A binder for this site on a DUF3223 domain-containing protein from Micrococcales faces a problem of mixed chemistry. Leucines, alanines and phenylalanines lie among histidines, charged side chains and glycine-containing loop segments. Covering oily groups is generally favorable, while burying a polar group costs energy unless it finds a partner to replace the water it loses. Every structure and change in binding described here is a computed prediction, not a measurement.

The target sequence is: MSITINDESFPSQKAARARAGEILHRHPLMEPITGPDLDFVLALFLQHPRAHQKAGTGLRHFVVGNSLHGPVLNFFVVRTDGTYDDFSIKQCVAAAACNTDTKELR

The starting design, a 63-residue minibinder, is: SNSAERVSAARRFIRKFIKKNDKGVKAKDIRSALREWAKKNGMSEEEAKFLIAVIMFILEQQQ

Co-folded model of the target and the binder:
Amino acid sequence: MSITINDESFPSQKAARARAGEILHRHPLMEPITGPDLDFVLALFLQHPRAHQKAGTGLRHFVVGNSLHGPVLNFFVVRTDGTYDDFSIKQCVAAAACNTDTKELR
Amino acid sequence: SNSAERVSAARRFIRKFIKKNDKGVKAKDIRSALREWAKKNGMSEEEAKFLIAVIMFILEQQQ
Repeated sequence: MSITINDESFPSQKAARARAGEILHRHPLMEPITGPDLDFVLALFLQHPRAHQKAGTGLRHFVVGNSLHGPVLNFFVVRTDGTYDDFSIKQCVAAAACNTDTKELR
Repeated sequence: SNSAERVSAARRFIRKFIKKNDKGVKAKDIRSALREWAKKNGMSEEEAKFLIAVIMFILEQQQ
């Protein structure tokens, strides 16, 4: 199965999650993500089933931050009103995989 | 389809819109064009607002 995010194909969900993990670990916490990494993070975010809800008032930028439950890193969308929300890499990748399967069946 | 596919289609539309207007295109013009495009494509006002927010964010990053 091939999964497409940001016009890049991945052979598995694990491979896609690994790419997101590389980005997580190369950005300073709570600083805006820019450049090619932003392109990927935005494309990943847009796969999320609740991207519309998480975007809220509008997009200001994306950051890497700590999870509330330990040293686990996660992506956060920061809204134009200064509020923010995290979004699950696993859910985004799973949603992207479902879209690929749907296209293949048609 | 999903948000990523809608965003891709909107980006193609807005590139054509900007190309058709020889002079500089203001943010106001882009938002108006996207709203009309979204309406023609059967999107609710809420969906259009989300799309506009994403497209304006993308364009801002390119400056």

The binder meets the target with its first and third helices. From the first, V7 rests on target L46 and E5 forms a salt bridge with target K103. From the third, F50, V54, F57, I58 and Q61 lie along a surface that includes target L46, L42 and L38. Each mutant is built from, and compared with, the current lead, which at first is this design. Mutations always refer to the binder.

Under V7→L and F50→Y, the interface with the target is predicted to become much weaker. Both original residues touch target L46, and F50 also meets A51, H52 and A55. Leucine adds bulk and tyrosine a hydroxyl, either of which might disturb the fit, but the mutant cannot be placed reliably on the target. The starting design stays.

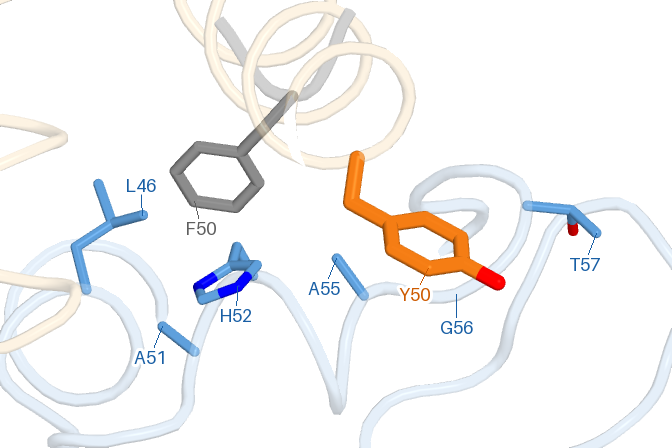
F50→Y near target L46, A51, H52 and A55, with the old side chain gray, the new one orange and target residues blue. Throughout, dashed lines are the polar contacts of just the one model drawn; the discussion ignores those that don't recur across predictions.

In the F50→I, F57→V variant, the modelled bond with the target is far weaker than in the current lead. Binder F57 normally spans target L38, L42 and the stretch from L59 to F62. No trustworthy arrangement emerges for the mutant. Both replacements remain hydrophobic, which suggests that oiliness cannot substitute for a ring's reach at one or both positions.

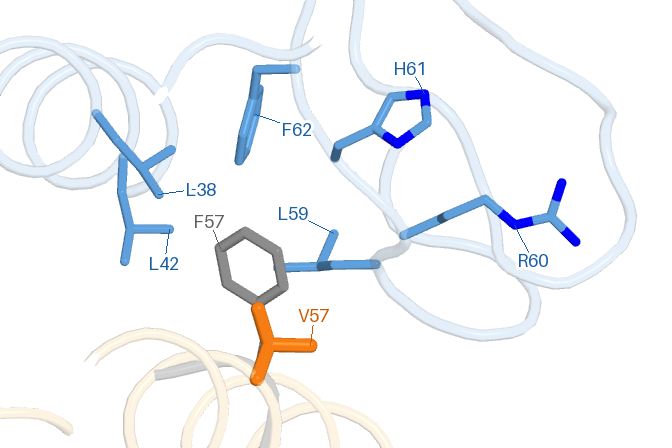
F57→V, laid onto the earlier design's pose, with target L38, L42 and L59 to F62.

Our model suggests that E46→N with V54→T severely hinders recognition of the target. Binder E46 only grazes target H52, whereas V54 sits against target L46. Threonine has roughly valine's shape but swaps a methyl for a hydroxyl, a plausible liability beside leucine. With the complex uncertain and two residues changed, that remains a guess.

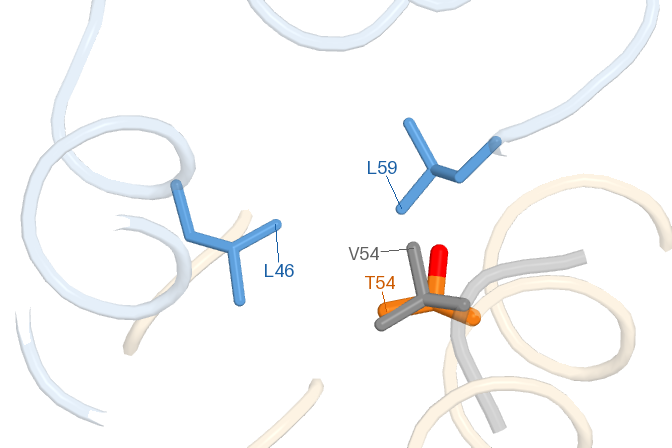
V54→T beside target L46 and L59.

In this model, F17→W and F57→P appear to leave the binder much worse at binding the target. Binder F17 has no consistent target contact, so tryptophan there might act through the fold. Proline removes the broad F57 ring and, lacking a backbone NH, tends to disrupt helices. The mutant's position on the target is unresolved.

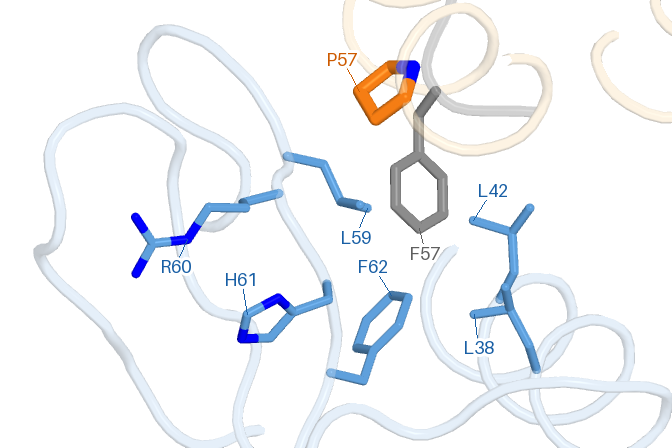
F57→P with target L38, L42 and L59 to F62.

Introduce A4→Y and E5→R, and what you get is a predicted improvement in binding. Binder A4 hardly reaches target L46 and Q47, but tyrosine lies against N6, D7, A43 and L46 and hydrogen-bonds to D7. A ring with a polar tip suits such a mixed patch. Arginine, meanwhile, trades the salt bridge with target K103 for a nearby like charge, so the tyrosine is the likelier source of the gain. Both mutations enter the current lead.

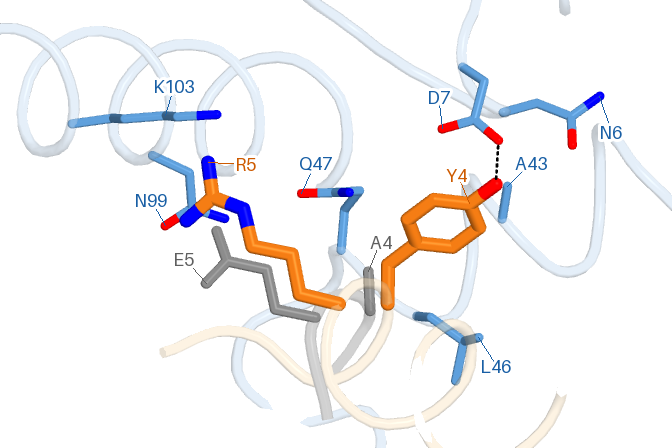
A4→Y and E5→R with target N6, D7, A43, L46 and K103.

Under R6→A and A53→M, the modelled interface becomes stronger. Binder R6 has no lasting contact, and alanine merely brushes target L105. At position 53, methionine turns a marginal contact with target G58 into real packing, perhaps because a flexible chain can settle against the backbone that glycine leaves exposed. Although binder Y4 stops packing against target N6 and D7, the net effect is favorable and both mutations are kept.

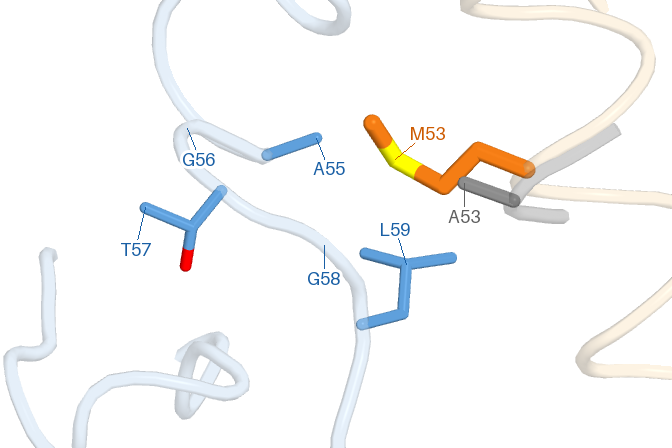
A53→M beside the target loop around G58.

In the Y4→W, F57→L variant, predicted binding is far weaker than in the current lead, where Y4 covers target A43 and L46 and F57 reaches across L38, L42, L59, H61 and F62. Tryptophan may be too broad for the first patch, or leucine too small for the second. Without a dependable model of the complex, neither explanation can be checked.

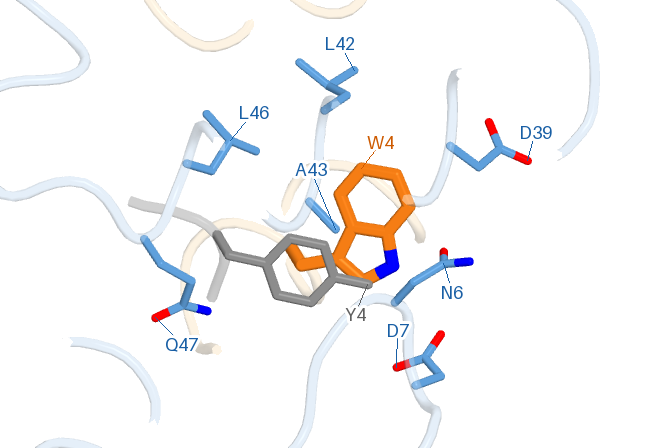
Y4→W near target N6, D7, A43 and L46.

Our model suggests that R5→P with F57→L greatly hinders recognition. In the current lead, R5 hydrogen-bonds to the backbone of target T100; proline loses this bond and may strain the first helix. L57 retains only target L59, giving up L38, L42, H61 and F62, which supports a need for the ring's reach. New contacts elsewhere, including binder F50 with target F45, do not compensate.

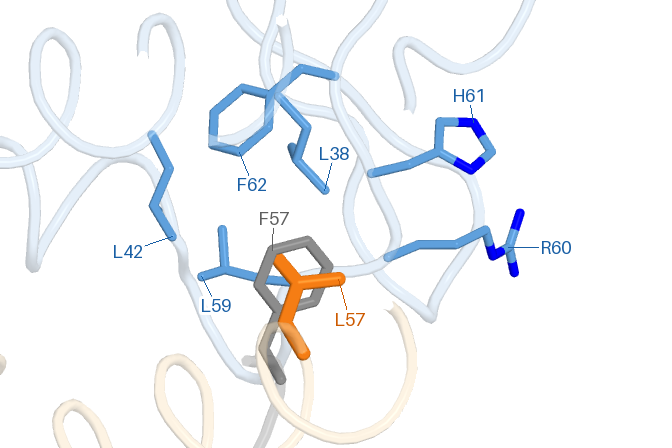
F57→L with target L38, L42 and L59 to F62.

In this model, M53→T and I58→A appear to leave a much poorer binder. Threonine still meets target G58, but alanine scarcely reaches L42, which isoleucine covers. Lost hydrophobic packing is the visible cost, and threonine's low helix propensity could add to it. A new backbone hydrogen bond between binder Y4 and target L46 is not enough to offset the changes.

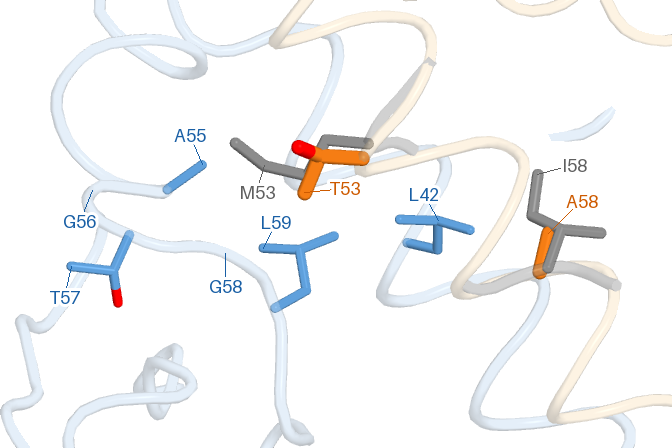
M53→T and I58→A with target G58 and L42.

Introduce S3→D and F50→H, and the prediction is a steep decline in binding. Aspartate keeps serine's contact with target L46 and adds a hydrogen bond to the H52 backbone. Histidine, however, touches only target H52, abandoning L46, A51 and A55. Its smaller, more polar ring seems a poor match for these nonpolar neighbors, although the new charge beside L46 may also cost something.

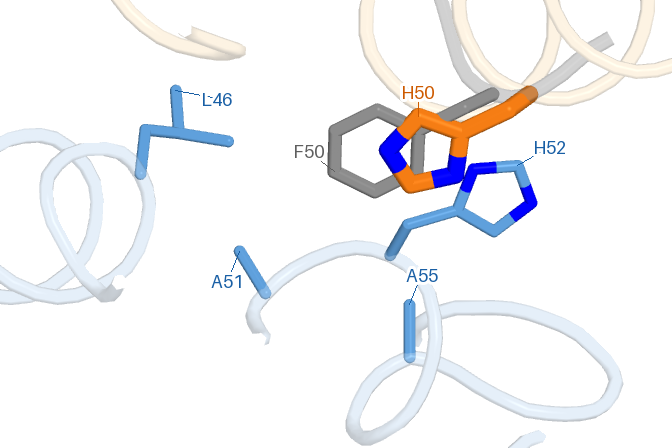
F50→H with target L46, A51, H52 and A55.

Under R5→I and M53→W, the interface is expected to become much weaker. Isoleucine cannot make arginine's hydrogen bond to the target T100 backbone. Tryptophan keeps the contact with target G58 and extends it to T57, so touching more of the loop does not guarantee a gain. The lost bond or an awkward fit of the rigid ring could be responsible.

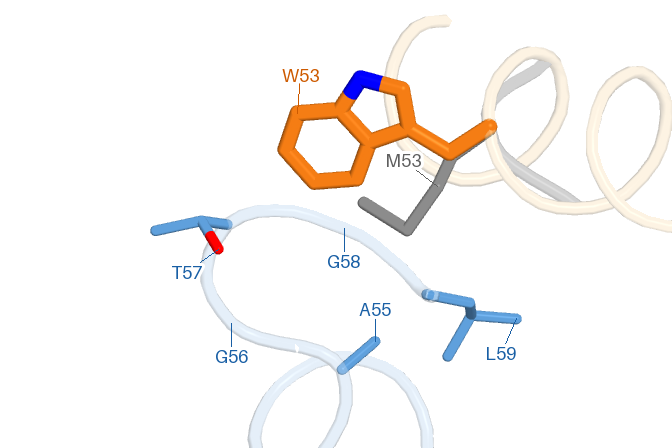
M53→W beside the target loop from A55 to L59.

In the S3→M, E46→S variant, the computed bond with the target is stronger than in the current lead. The local contacts do not explain it: methionine touches target L46 less than serine does, and binder S46, like the glutamate, only skims target H52. Elsewhere, binder Y4 regains its packing on target N6 and D7, and V54 now reaches target L42, suggesting a subtle reseating. Both mutations are carried forward.

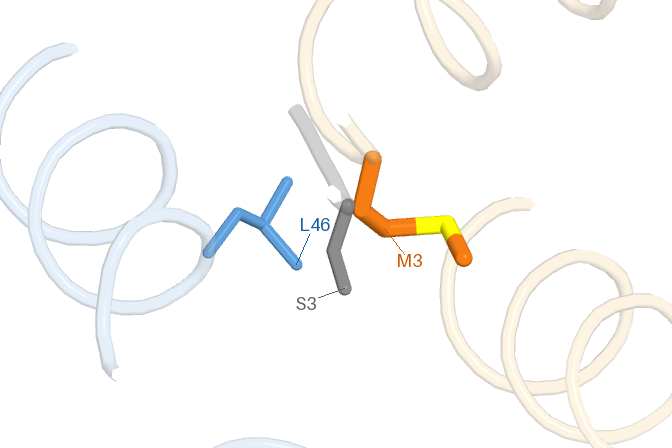
S3→M beside target L46.

Our model suggests that F50→Y with M53→L hinders recognition, though less severely than the earlier setbacks. F50 in the current lead touches target F45, L46, A51 and H52; tyrosine keeps only A51 and H52. Leucine preserves methionine's contact with target G58 and adds L59. The clearest loss is therefore at position 50, where accommodating a hydroxyl may pull the ring away from its oily partners.

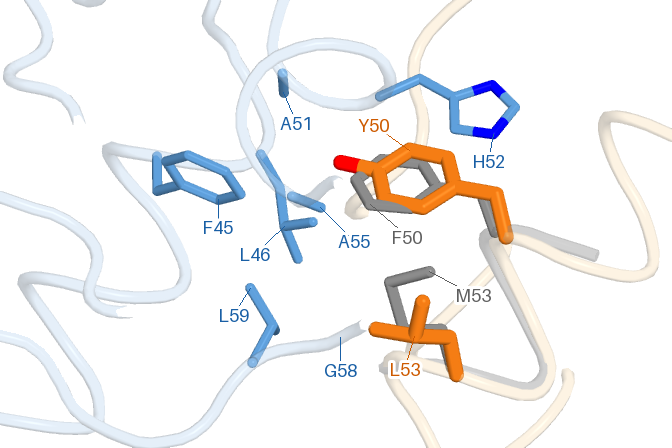
F50→Y and M53→L with target F45, L46, A51, H52, G58 and L59.

In this model, Y4→L and F50→Y appear to leave the binder far worse at binding. Y50 again misses target F45 and L46. L4 meets target L46 and Q47 but gives up N6, A43 and D7, to which it cannot hydrogen-bond. Binder V7 and V54 also lose contact with target L46 and L42, respectively, so the loosening seems to spread across both helices.

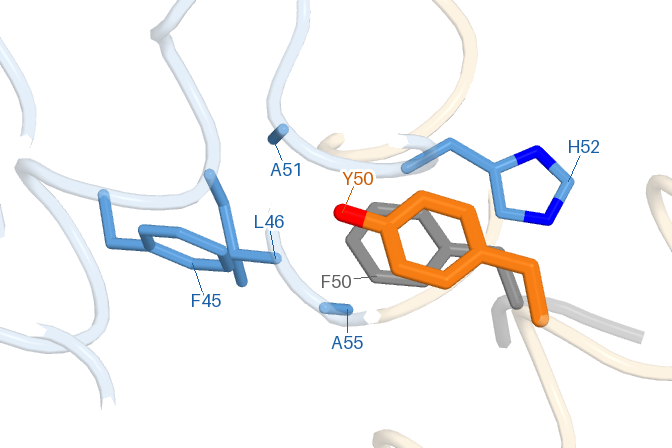
F50→Y with target F45, L46, A51, H52 and A55.

Introduce F57→A and I58→Y, and you get a large predicted drop in binding. Alanine keeps just target L59 from the phenylalanine's wide footprint. Tyrosine leaves target L42 for L38 and hydrogen-bonds to D39, which also gains a salt bridge with binder R11. Binder V54 comes off target L46. The new polar bonds apparently cannot repay so much lost hydrophobic contact.

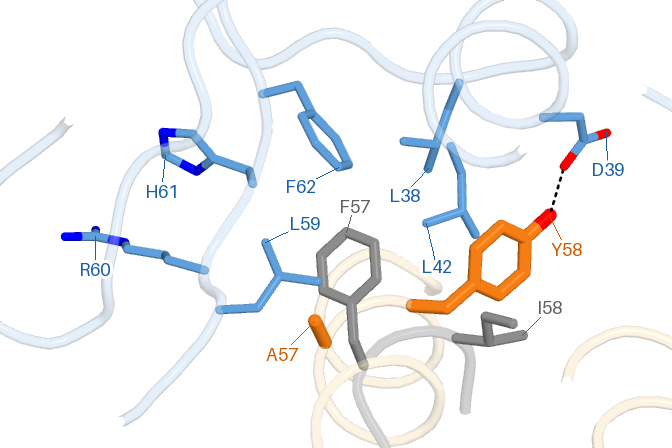
F57→A and I58→Y with target L38, D39, L42 and L59 to F62.

Under F50→E and M53→Y, the predicted interface weakens greatly, and no reliable placement is found. Glutamate would put a charge where phenylalanine covers target F45 and L46, a costly place to shed water. Tyrosine would bring a stiff ring to target G58 in place of flexible methionine. Either could contribute.

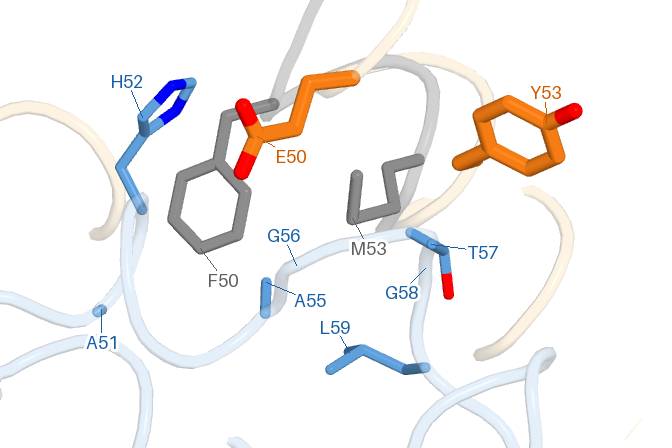
F50→E and M53→Y with target A51, H52 and A55 to L59.

In the Y4→F, V54→F variant, modelled binding is much weaker than in the current lead. Without the hydroxyl, F4 loses target N6, D7 and A43 and lies on L46 and Q47, as leucine does. F54 adds target F45 and L59 to valine's L42 and L46, but binder F57 loses target L38 and I58 loses L42. The larger residue may be propping its neighbors off the surface.

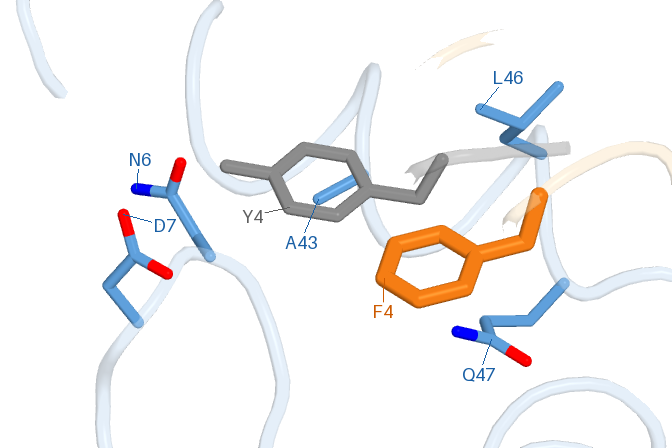
Y4→F with target N6, D7, A43, L46 and Q47.

Our model suggests that Y4→R with F50→A strongly hinders recognition. Arginine could in principle pair with target D7, but it lacks tyrosine's aromatic ring for covering A43 and L46. Alanine strips away the ring that meets target F45, L46, A51 and H52. The resulting complex is too uncertain to show whether any salt bridge forms.

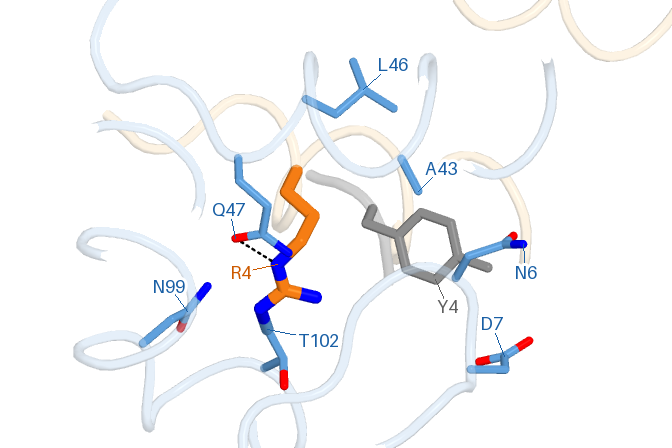
Y4→R with target N6, D7, A43, L46 and Q47.

In this model, Y4→N and M53→W appear to leave the binder much worse off. Asparagine still touches target A43 and L46 and hydrogen-bonds to the A43 backbone, but no longer reaches N6 or D7. Tryptophan spreads from target G58 across A55, G56 and T57, while binder V7 loses target L46. Polarity without tyrosine's length seems insufficient, though the bulky W53 may share the blame.

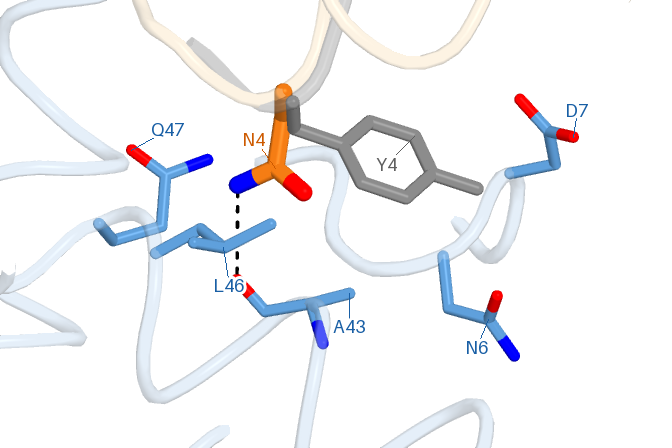
Y4→N with target N6, D7, A43, L46 and Q47.

The best design overall carries S3→M, A4→Y, E5→R, R6→A, E46→S and A53→M. It is predicted to bind far better than the starting design, and its interface is modelled with confidence.

Its sequence is: SNMYRAVSAARRFIRKFIKKNDKGVKAKDIRSALREWAKKNGMSESEAKFLIMVIMFILEQQQ

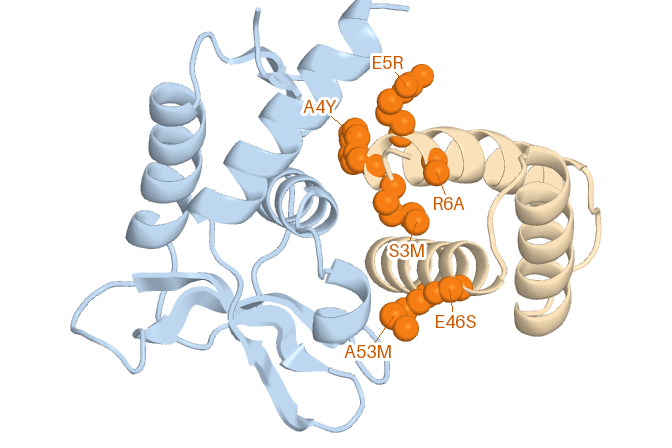
The final complex, with the target pale blue, the binder pale orange and side chains that differ from the start as orange spheres.

Because mutations come in pairs, lessons about single positions are inferences. The predictions favor phenylalanine at binder position 50, against target F45, L46, A51 and H52, and at 57, across target L38, L42 and L59 to F62. They favor tyrosine at 4, with its ring on target A43 and L46 and its hydroxyl available to D7. Compact hydrophobic residues complete the surface: V7 and V54 on target L46, and V54 and I58 on target L42. Flexible M53 lies on target G58, and Q61 meets target L38.

The predictions argue against shrinking either phenylalanine, adding polarity at 50, replacing Y4, placing bulky rings at 53 or 54, or putting proline in the contacting helices. Above all, they favor keeping the target's leucines covered, and adding hydrogen bonds or salt bridges only where that packing survives.